# Side-chain swaps in an antibody Fv against a T9SS sorting domain

The target is a T9SS type A sorting domain-containing protein from Flavobacteriaceae.

Target sequence: MAADGLIYKENSENGKKRIDNFMVYPNPSNGIFSAEVNLTERGNISIKIFSFANNAMIASKKDSGELSYHLPFDLSGLPSGVYAVLLETSYGNTLRKVILE

Starting Fv, numbered sequentially along each chain: VH: QVQLVQSGAEVKKPGASVKVSCKASGYTSPKQIMHWVRQAPGQGLEWMGETLKAIGYLTYNEKFKGKATMTRDTSTSTAYMELSSLRSEDTAVYYCTISDFSGDYAEYWGQGTLVTVSS VL: DIVMTQTPLSLSVTPGQPASISCRSSQSLLDDEGYNALEWYLQKPGQSPKLLIYKASNRASGVPDRFSGSGSGTGFTLKISRVEAEDVGVYYCFQDLDTPPTFGGGTKLEIK

A model of the two together, with the target as the first chain:
């Protein structure tokens, strides 16, 4: 993961066109939530969860070879607040937020 | 509240490079997304790219990959955008602007930096 | 890219009269939370753009209530109930649903 002062570079020419849908629910969440990803072409995904309080990645899941993904996460016990959910694909990256209560 | 102060106007010849700075002052947050937007003379607004400081997230508009390089200096709260291999069509006002990751909209704008490329 | 089409390109309005600006997107702007990722900005002469409306219909802080936004999906409207001299400038719609986020071509409002 990039250190402070480093820039994570996206290597995609049509990234968001290849991501048909990216949802995180429930949101707000008690810490238990799912990420749903639908791609227009089969591809690999990585989902990373970041804590702004710790400036750190706190969870990561990968999956591959499909058009549709449903990835559950259990972050119960973490402090309430806004967390970043980064979707990475070979076509591009995008962000969502999840609110833990 | 946040204030964004950009470096002054630049006049460059074709083929040169320019580095525009954007210094944030006041309250800043790791959830702030920095954007760069350009406006060619007499034309509309065009989004160039964004970064989310806390996690090193960086995305360029495909149109500006290879032309623009966005960096930052966290110790001085200053973001930079470098334009390389300048051409006359790169003449524009370049804005930095900040949105909050939680809010999803740009609320604070720099004053703009005019870059003029002429022979 | 999502294309944002504004109409009209310019309008001249007598002070005190209403104005209406349309914005059409090439794709739906509804996000996964059910909100439209659509914003309106005003750029007054010689100034940076300023946010007027976010999520299609919410006024930003300090924006007078004579400004209102409406619409959903692919069609959106900014209305000024009573135009004032300070409203002169170029209005832009903007989508931030997909990368690259894109602006409309702008609508110039003038006082006649």
């Amino acid at each position: 993961m990039a250190a402070d002062g480093l820039i994570y570079k996206e290597n995609s020419e049509n990234g968001k066109k290849r991501i048909d849908n990216f949802m995180v629910y429930p949101n707000p969440s008690n810490g238990i939530f799912s990420a749903e990803v639908n791609l227009t072409e089969r591809g690999n995904i990585s989902i990373k969860i970041f804590s702004f309080a710790n400036n750190a990645m706190i969870a990561s899941k990968k999956d591959s070879g499909e058009l549709s993904y449903h990835l559950p996460f259990d972050l119960s016990g973490l402090p309430s607040g806004v967390y970043a959910v980064l979707l990475e694909t070979s076509y591009g990256n995008t962000l969502r937020k999840v609110i833990l209560e | 509240q946040v204030q964004l102060v950009q470096s002054g106007a630049e006049v460059k010849k074709p083929g040169a490079s320019v580095k525009v700075s954007c210094k944030a002052s006041g309250y800043t947050s790791p959830k702030q997304i920095m954007h760069w937007v350009r406006q060619a003379p007499g034309q509309g607004l065009e989004w160039m790219g964004e970064t989310l400081k806390a996690i090193g997230y960086l995305t360029y508009n495909e149109k500006f990959k290879g032309k623009a390089t966005m960096t930052r200096d966290t110790s001085t709260s200053t973001a930079y955008m470098e334009l390389s291999s300048l051409r006359s069509e790169d003449t524009a006002v370049y804005y930095c602007t900040i949105s909050d990751f939680s809010g999803d909209y740009a609320e604070y704008w720099g004053q703009g930096t005019l870059v003029t490329v002429s022979s | 890219d999502i294309v944002m089409t504004q109409t009209p390109l310019s309008l001249s309005v007598t002070p005190g009269q209403p104005a209406s600006i349309s914005c059409r997107s090439s794709q739906s702007l509804l996000d996964d939370e059910g909100y439209n990722a659509l914003e309106w900005y005003l750029q007054k002469p010689g100034q940076s753009p300023k946010l007027l409306i976010y999520k299609a219909s919410n006024r930003a802080s300090g924006v007078p209530d004579r400004f209102s936004g409406s619409g959903s999906g692919t069609g959106f409207t900014l209305k000024i109930s009573r135009v004032e001299a300070e409203d002169v400038g170029v209005y832009y719609c903007f989508q931030d649903l997909d990368t690259p986020p894109t602006f409309g071509g702008g609508t110039k409002l003038e006082i006649k």

All structures and effects on binding described here come from computation, not from experiment.

## H:L52D and H:A54L

Heavy-chain residues carry the prefix H:, light-chain residues L:, and target residues none. In CDR-H2, H:Leu52 rests against the target's Phe52 and Leu95, and H:Ala54 also touches Phe52. With both swapped, the variant scores far below the starting design, which remains the parent for further swaps. No reliable binding pose emerges. A carboxylate probably suits this hydrophobic patch poorly, though the larger leucine could also crowd it.

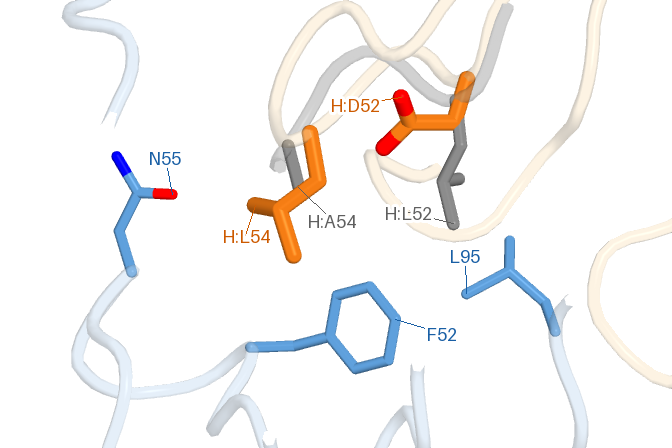
H:L52D and H:A54L near target Phe52, Asn55 and Leu95, with old side chains gray, new ones orange and target residues blue. These views use one predicted model apiece and draw its polar contacts as dashes; the text counts only contacts that most of the models share.

## H:G56M and L:D32G

H:Gly56 grazes Leu6 and Ile7, while L:Asp32 in CDR-L1 lies against Met23. The pair is predicted to bind far worse than the parent. The model cannot place this Fv with confidence. Removing one glycine and adding another may disturb both loops.

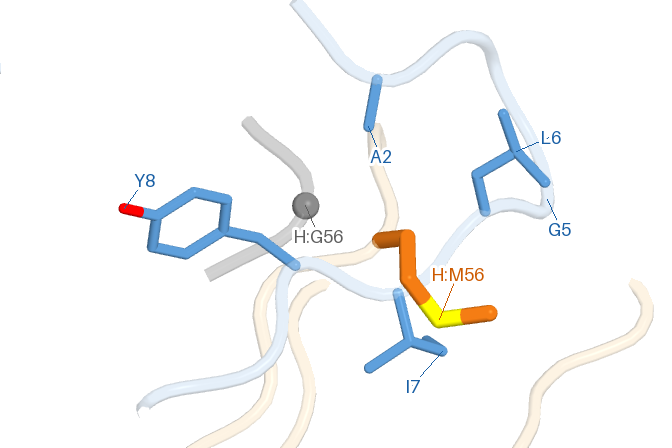
H:G56M beside target Leu6, Ile7 and Tyr8.

## H:L58E and L:D32S

H:Leu58 lightly touches Ile7 and Tyr8, and L:Asp32 meets Met23. This variant comes out far behind in the prediction, with no dependable pose. Two different replacements of L:Asp32 have now accompanied a loss, suggesting that it matters, although neither is tested alone.

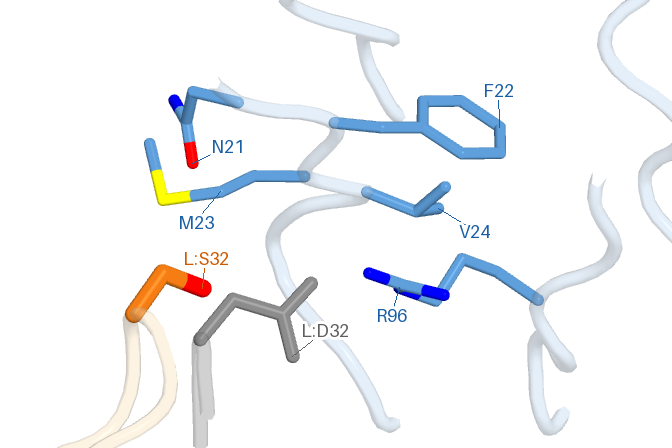
L:D32S with target Met23, Val24 and Arg96.

## H:S102A and L:E33Q

H:Ser102 in CDR-H3 hydrogen-bonds to Lys97 through its backbone, and L:Glu33 only brushes Asn27 and Lys97. Together the swaps are expected to enhance affinity, and the variant becomes the parent.

H:Ala102 keeps the backbone bond, which needs no hydroxyl. L:Gln33 settles against Asn27 and Ile99, while H:Ala54 loses its packing on Phe52. A neutral amide may sit beside isoleucine more easily than a charged glutamate, but either swap could supply the gain.

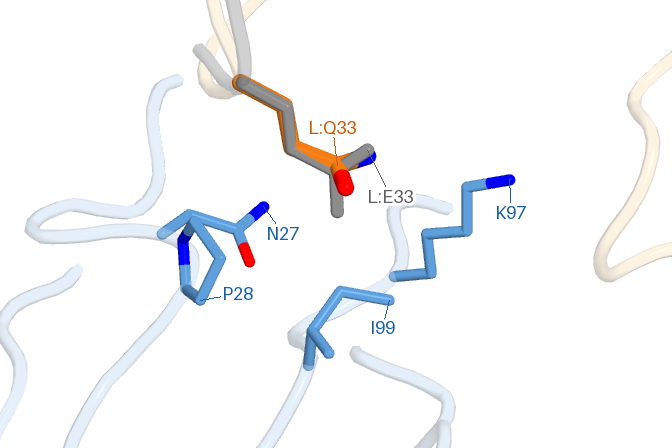
L:E33Q among target Asn27, Pro28, Lys97 and Ile99.

## H:Y57Q and H:L58E

In the new parent, H:Tyr57 lies across Leu86, Asn93, Thr94 and Leu95, and H:Leu58 just reaches Asn93. Swapping both is expected to give a much weaker binder. Its position on the target is unresolved. Glutamine probably cannot replace the ring's broad surface, though H:L58E has now appeared in two large losses.

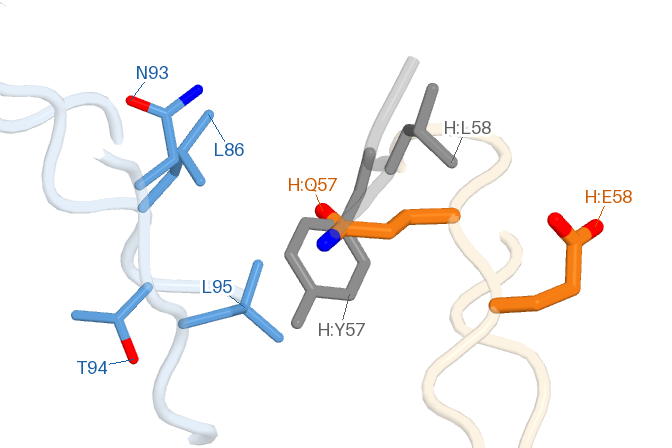
H:Y57Q and H:L58E facing target Leu86, Asn93, Thr94 and Leu95.

## H:Y57F and H:F101R

H:Tyr57 loses its hydroxyl. The second swap replaces H:Phe101, which nestles among Phe52, Val82, Ala84, Leu95, Arg96 and Lys97. The variant scores far below the parent and has no trustworthy pose. Arginine is a likely cause, since it brings positive charge to a hydrophobic site already bordered by two basic residues.

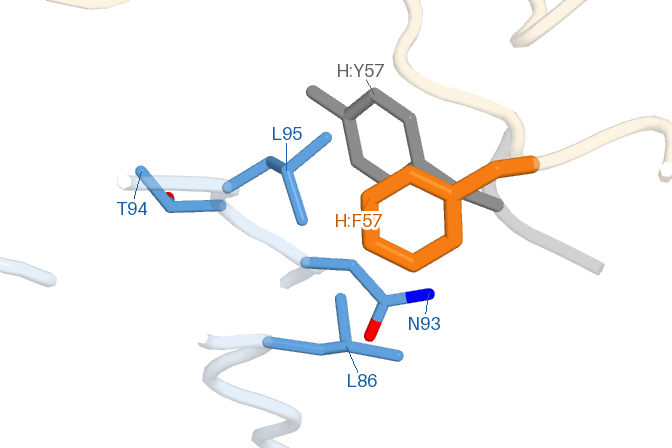
H:Y57F with target Leu86, Asn93, Thr94 and Leu95.

## H:Y57F and L:Q33E

The same swap of H:Tyr57, over Leu86 and Asn93 to Leu95, is paired with restoring glutamate where L:Gln33 touches Asn27 and Ile99. The combination is predicted to bind much worse.

The Fv adopts a different pose, in which H:Phe57 retains only Leu86 and L:Glu33 forms a salt bridge with Arg96. That ion pair apparently does not make up for the lost packing. The tyrosine hydroxyl may help set the pose, but the light-chain swap clouds this reading.

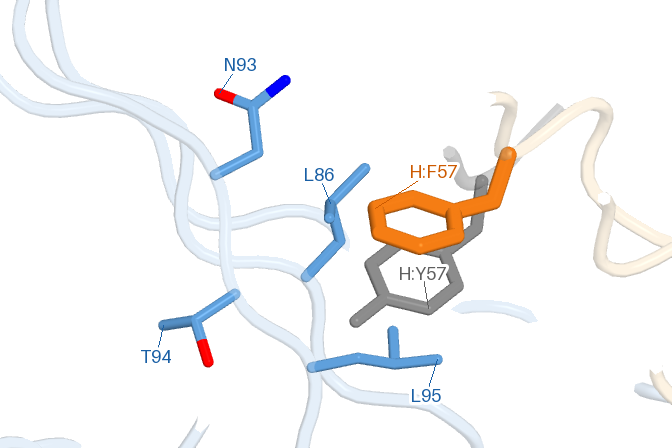
H:Y57F shown against target Leu86 and Asn93 to Leu95.

## L:Q33D and L:L97S

L:Gln33 contacts Asn27 and Ile99, and L:Leu97 in CDR-L3 makes a backbone hydrogen bond to Arg96. These swaps are expected to reduce affinity. The pose shifts, and neither new residue keeps a steady contact. Aspartate may be too short and too charged for the site. Serine still has the backbone atoms for the bond, but may not hold them in place.

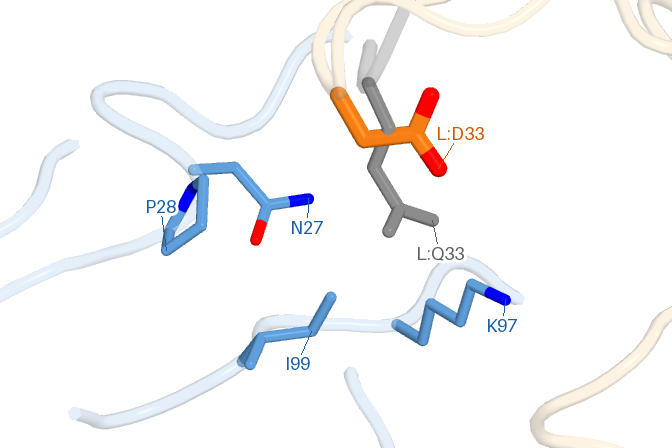
L:Q33D near target Asn27, Pro28, Lys97 and Ile99.

## L:D32F and L:Q33L

L:Asp32 hydrogen-bonds to the backbone of Val24 and lies against Val24 and Asn27, with L:Gln33 alongside at Asn27 and Ile99. Making both hydrophobic puts the variant far behind in the prediction. No convincing pose is found. Neither new side chain can hydrogen-bond, which probably matters beside exposed backbone and an asparagine.

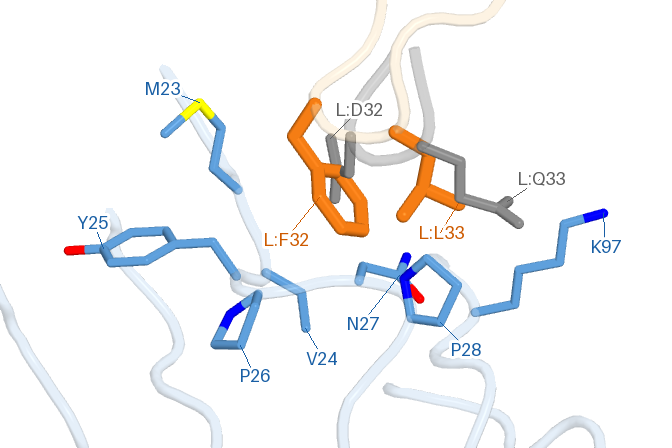
L:D32F and L:Q33L along target Met23 to Pro28.

## H:A102E and L:D32G

H:Ala102 supplies a backbone bond to Lys97, and L:Asp32 holds Val24 and Asn27. The variant scores below the parent.

H:Glu102 preserves the bond and adds packing on Val82. However, L:Gly32 has no lasting contact, the pose shifts, and L:Leu97 loses its bond to Arg96. Removing the aspartate may therefore loosen the light chain's hold beyond CDR-L1.

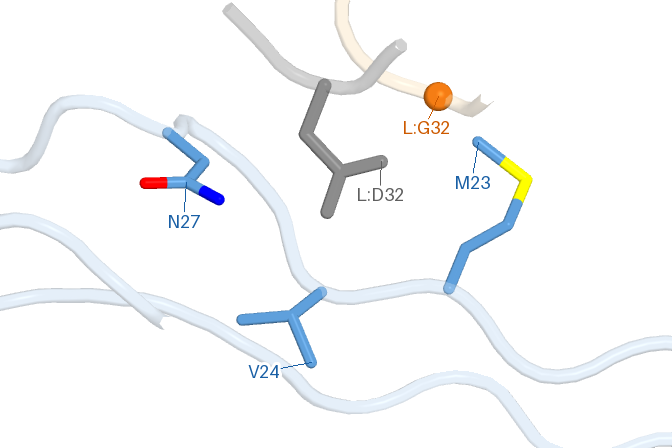
L:D32G beside target Met23, Val24 and Asn27.

## H:L58H and H:F101Y

H:Leu58 skims Asn93, while H:Phe101 fills the site around Phe52, Val82, Ala84 and Leu95. The result is expected to be a far weaker binder, and the model settles on no clear pose. Tyrosine's hydroxyl may lack room or a partner among these nonpolar groups, although the histidine could also contribute.

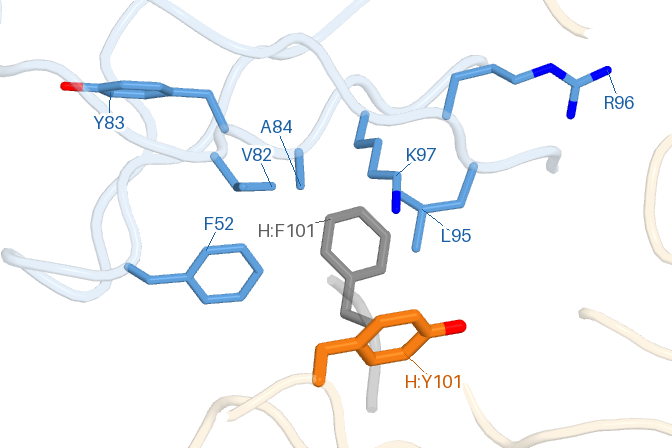
H:F101Y among target Phe52, Val82, Ala84, Leu95 and Lys97.

## H:T59V and L:L97Q

H:Thr59 hydrogen-bonds to the backbone of Asn93, and the backbone of L:Leu97 bonds to Arg96. This pair is predicted to bind worse.

In a shifted pose, H:Val59 hardly reaches Asn93, H:Tyr57 loses that residue too, and L:Gln97 makes no stable contact. Valine has threonine's shape without its hydroxyl, which plausibly explains the missing Asn93 bond. As with serine, a polar residue at L:97 coincides with losing the Arg96 bond.

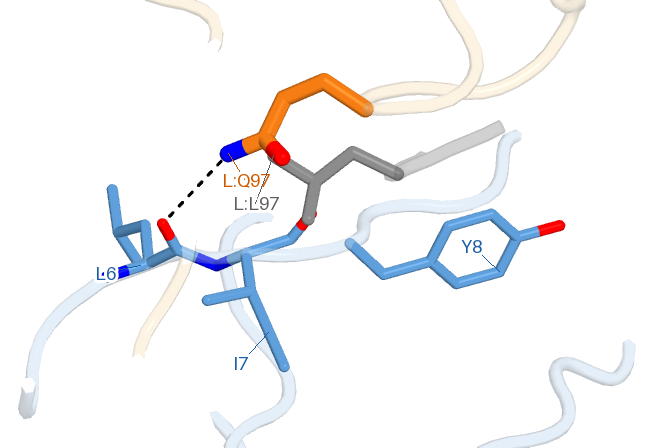
L:L97Q with target Leu6, Ile7 and Tyr8.

## H:F101L and L:Y35N

H:Phe101 packs on Phe52, Val82, Ala84 and Leu95 to Lys97, whereas L:Tyr35 has no steady target contact. The variant comes out ahead in the prediction and takes over as the parent.

H:Leu101 keeps Phe52, Ala84, Leu95 and Lys97, and adds a backbone bond to Lys97. L:Asn35 makes no consistent contact either. Elsewhere, H:Pro30 gains Phe52 and L:Gln27 hydrogen-bonds to Lys17, while H:Ile55 leaves Leu95. The smaller hydrophobic side chain may let CDR-H3 seat better, but an indirect effect of L:Y35N is also possible.

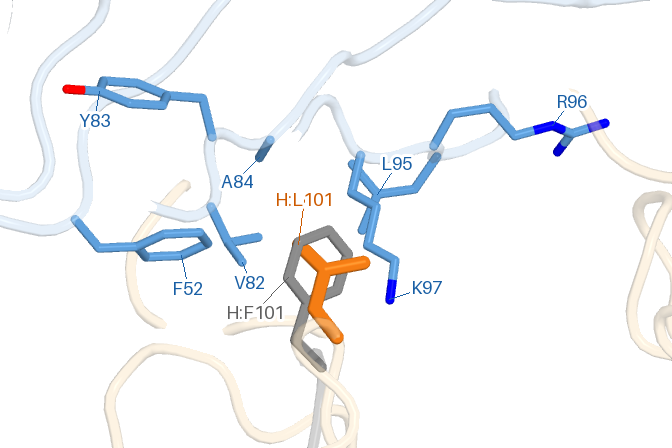
H:F101L among target Phe52, Val82, Ala84, Leu95 and Lys97.

## H:Y57R and H:L101Y

H:Tyr57 covers Leu86 and Asn93 to Leu95, and H:Leu101 contacts Phe52, Ala84, Leu95 and Lys97. Replacing both is expected to reduce affinity sharply. The pose becomes uncertain. Both swaps put polar groups against largely hydrophobic surface, and this loss echoes the earlier one with tyrosine at H:101.

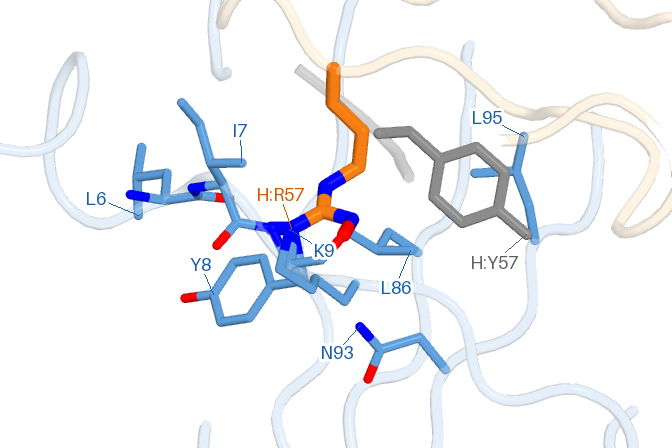
H:Y57R near target Tyr8, Leu86, Asn93 and Leu95.

## H:I33L and H:L52R

H:Ile33 in CDR-H1 makes a glancing contact with Leu95, and H:Leu52 rests on Phe52. The variant scores far below the parent, without a credible pose. Both charges have now accompanied large losses at H:52, suggesting that it needs a nonpolar side chain, though the accompanying swaps may share responsibility.

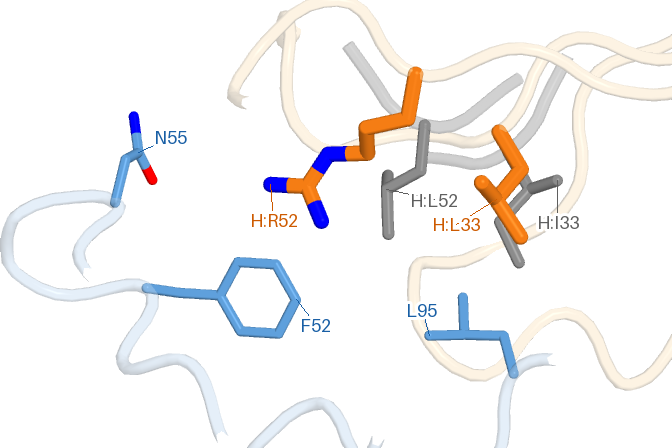
H:L52R and H:I33L by target Phe52, Asn55 and Leu95.

## H:G103D and L:L97V

H:Gly103 sits in faint contact with Lys97, and L:Leu97 makes its backbone bond to Arg96. This variant is expected to be a stronger binder, and both swaps are kept.

L:Val97 retains the bond that is lost in the serine and glutamine variants. H:Asp103 has no steady contact, but neighbouring H:Asp104 regains the salt bridge with Lys97 seen in the starting design. The added aspartate may steady the loop or favor this basic surface, but the two swaps' contributions cannot be separated.

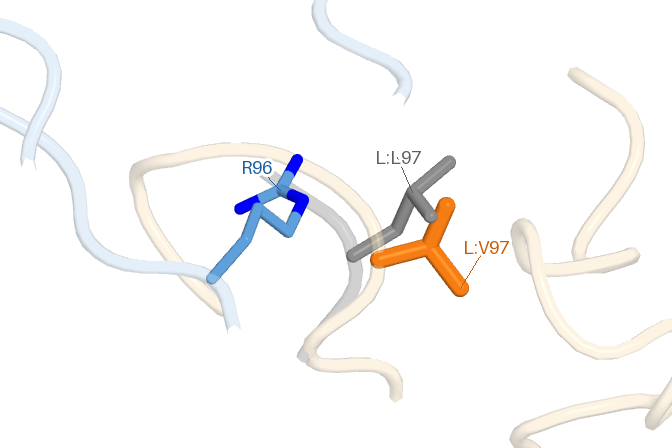
L:L97V beside target Arg96.

## H:A54S and H:Y57S

H:Ala54 now only brushes Asn55, while H:Tyr57 still spans Leu86 and Asn93 to Leu95. With serine at both positions, the Fv is predicted to bind far worse, and the swaps are dropped. No firm pose is obtained. Losing the ring's broad contact is the likelier cause, given how little the alanine touches.

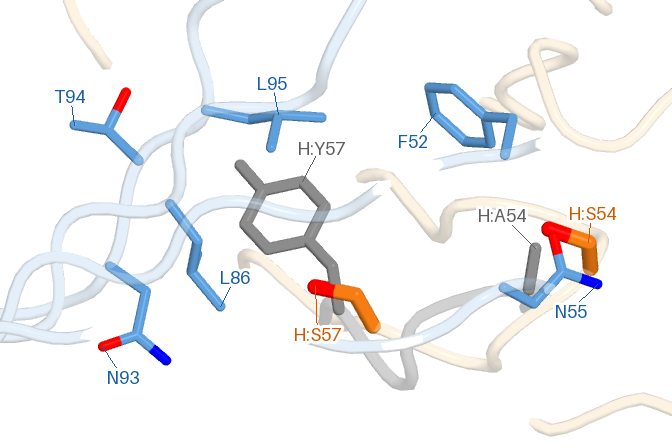
H:Y57S and H:A54S with target Phe52, Asn55, Leu86 and Leu95.

## The resulting design

The best design carries H:F101L, H:S102A, H:G103D, L:E33Q, L:Y35N and L:L97V. It is predicted to bind far better than the starting Fv, and its interface is modelled with confidence.

Final sequence: VH: QVQLVQSGAEVKKPGASVKVSCKASGYTSPKQIMHWVRQAPGQGLEWMGETLKAIGYLTYNEKFKGKATMTRDTSTSTAYMELSSLRSEDTAVYYCTISDLADDYAEYWGQGTLVTVSS VL: DIVMTQTPLSLSVTPGQPASISCRSSQSLLDDQGNNALEWYLQKPGQSPKLLIYKASNRASGVPDRFSGSGSGTGFTLKISRVEAEDVGVYYCFQDVDTPPTFGGGTKLEIK

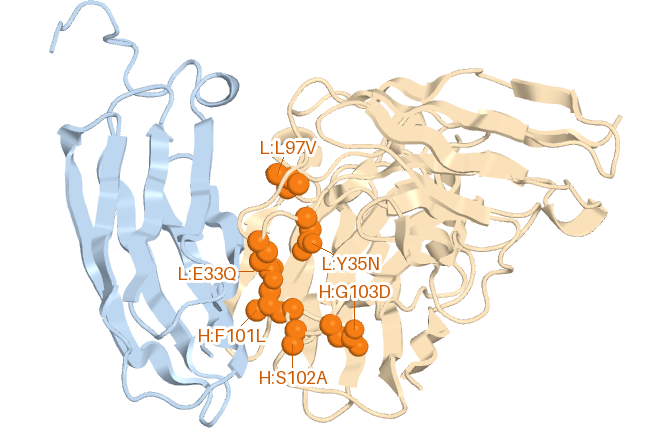
The final complex, with the target pale blue, the binder pale orange and side chains that differ from the start as orange spheres.

## What the predictions favor

The predictions favor nonpolar packing on the target's hydrophobic face. H:Leu101 meets Phe52, Val82 and Ala84, and H:Ala102 adds to the cover on Val82. H:Pro30, H:Lys31 and H:Leu52 surround Phe52, while H:Ile55 touches Phe50. Tyrosine is preferred at H:57, across Leu86 and Asn93 to Leu95. Every variant that replaces it falls far behind, even with phenylalanine.

Around this core, the target rewards well-placed polar groups. H:Thr59 bonds to the Asn93 backbone, L:Thr99 to Thr94, and L:Asp32 to the Val24 backbone and Asn27, with neutral L:Gln33 alongside. Lys97 takes a backbone bond from H:Leu101 and a salt bridge from H:Asp104. The backbone bond to Arg96 persists with leucine or valine at L:97.

The results argue against charge at H:52, arginine or tyrosine at H:101, polar side chains at L:97, and replacing H:Tyr57, H:Thr59 or L:Asp32. Because every swap is tested with a partner, these preferences are inferences from pairs.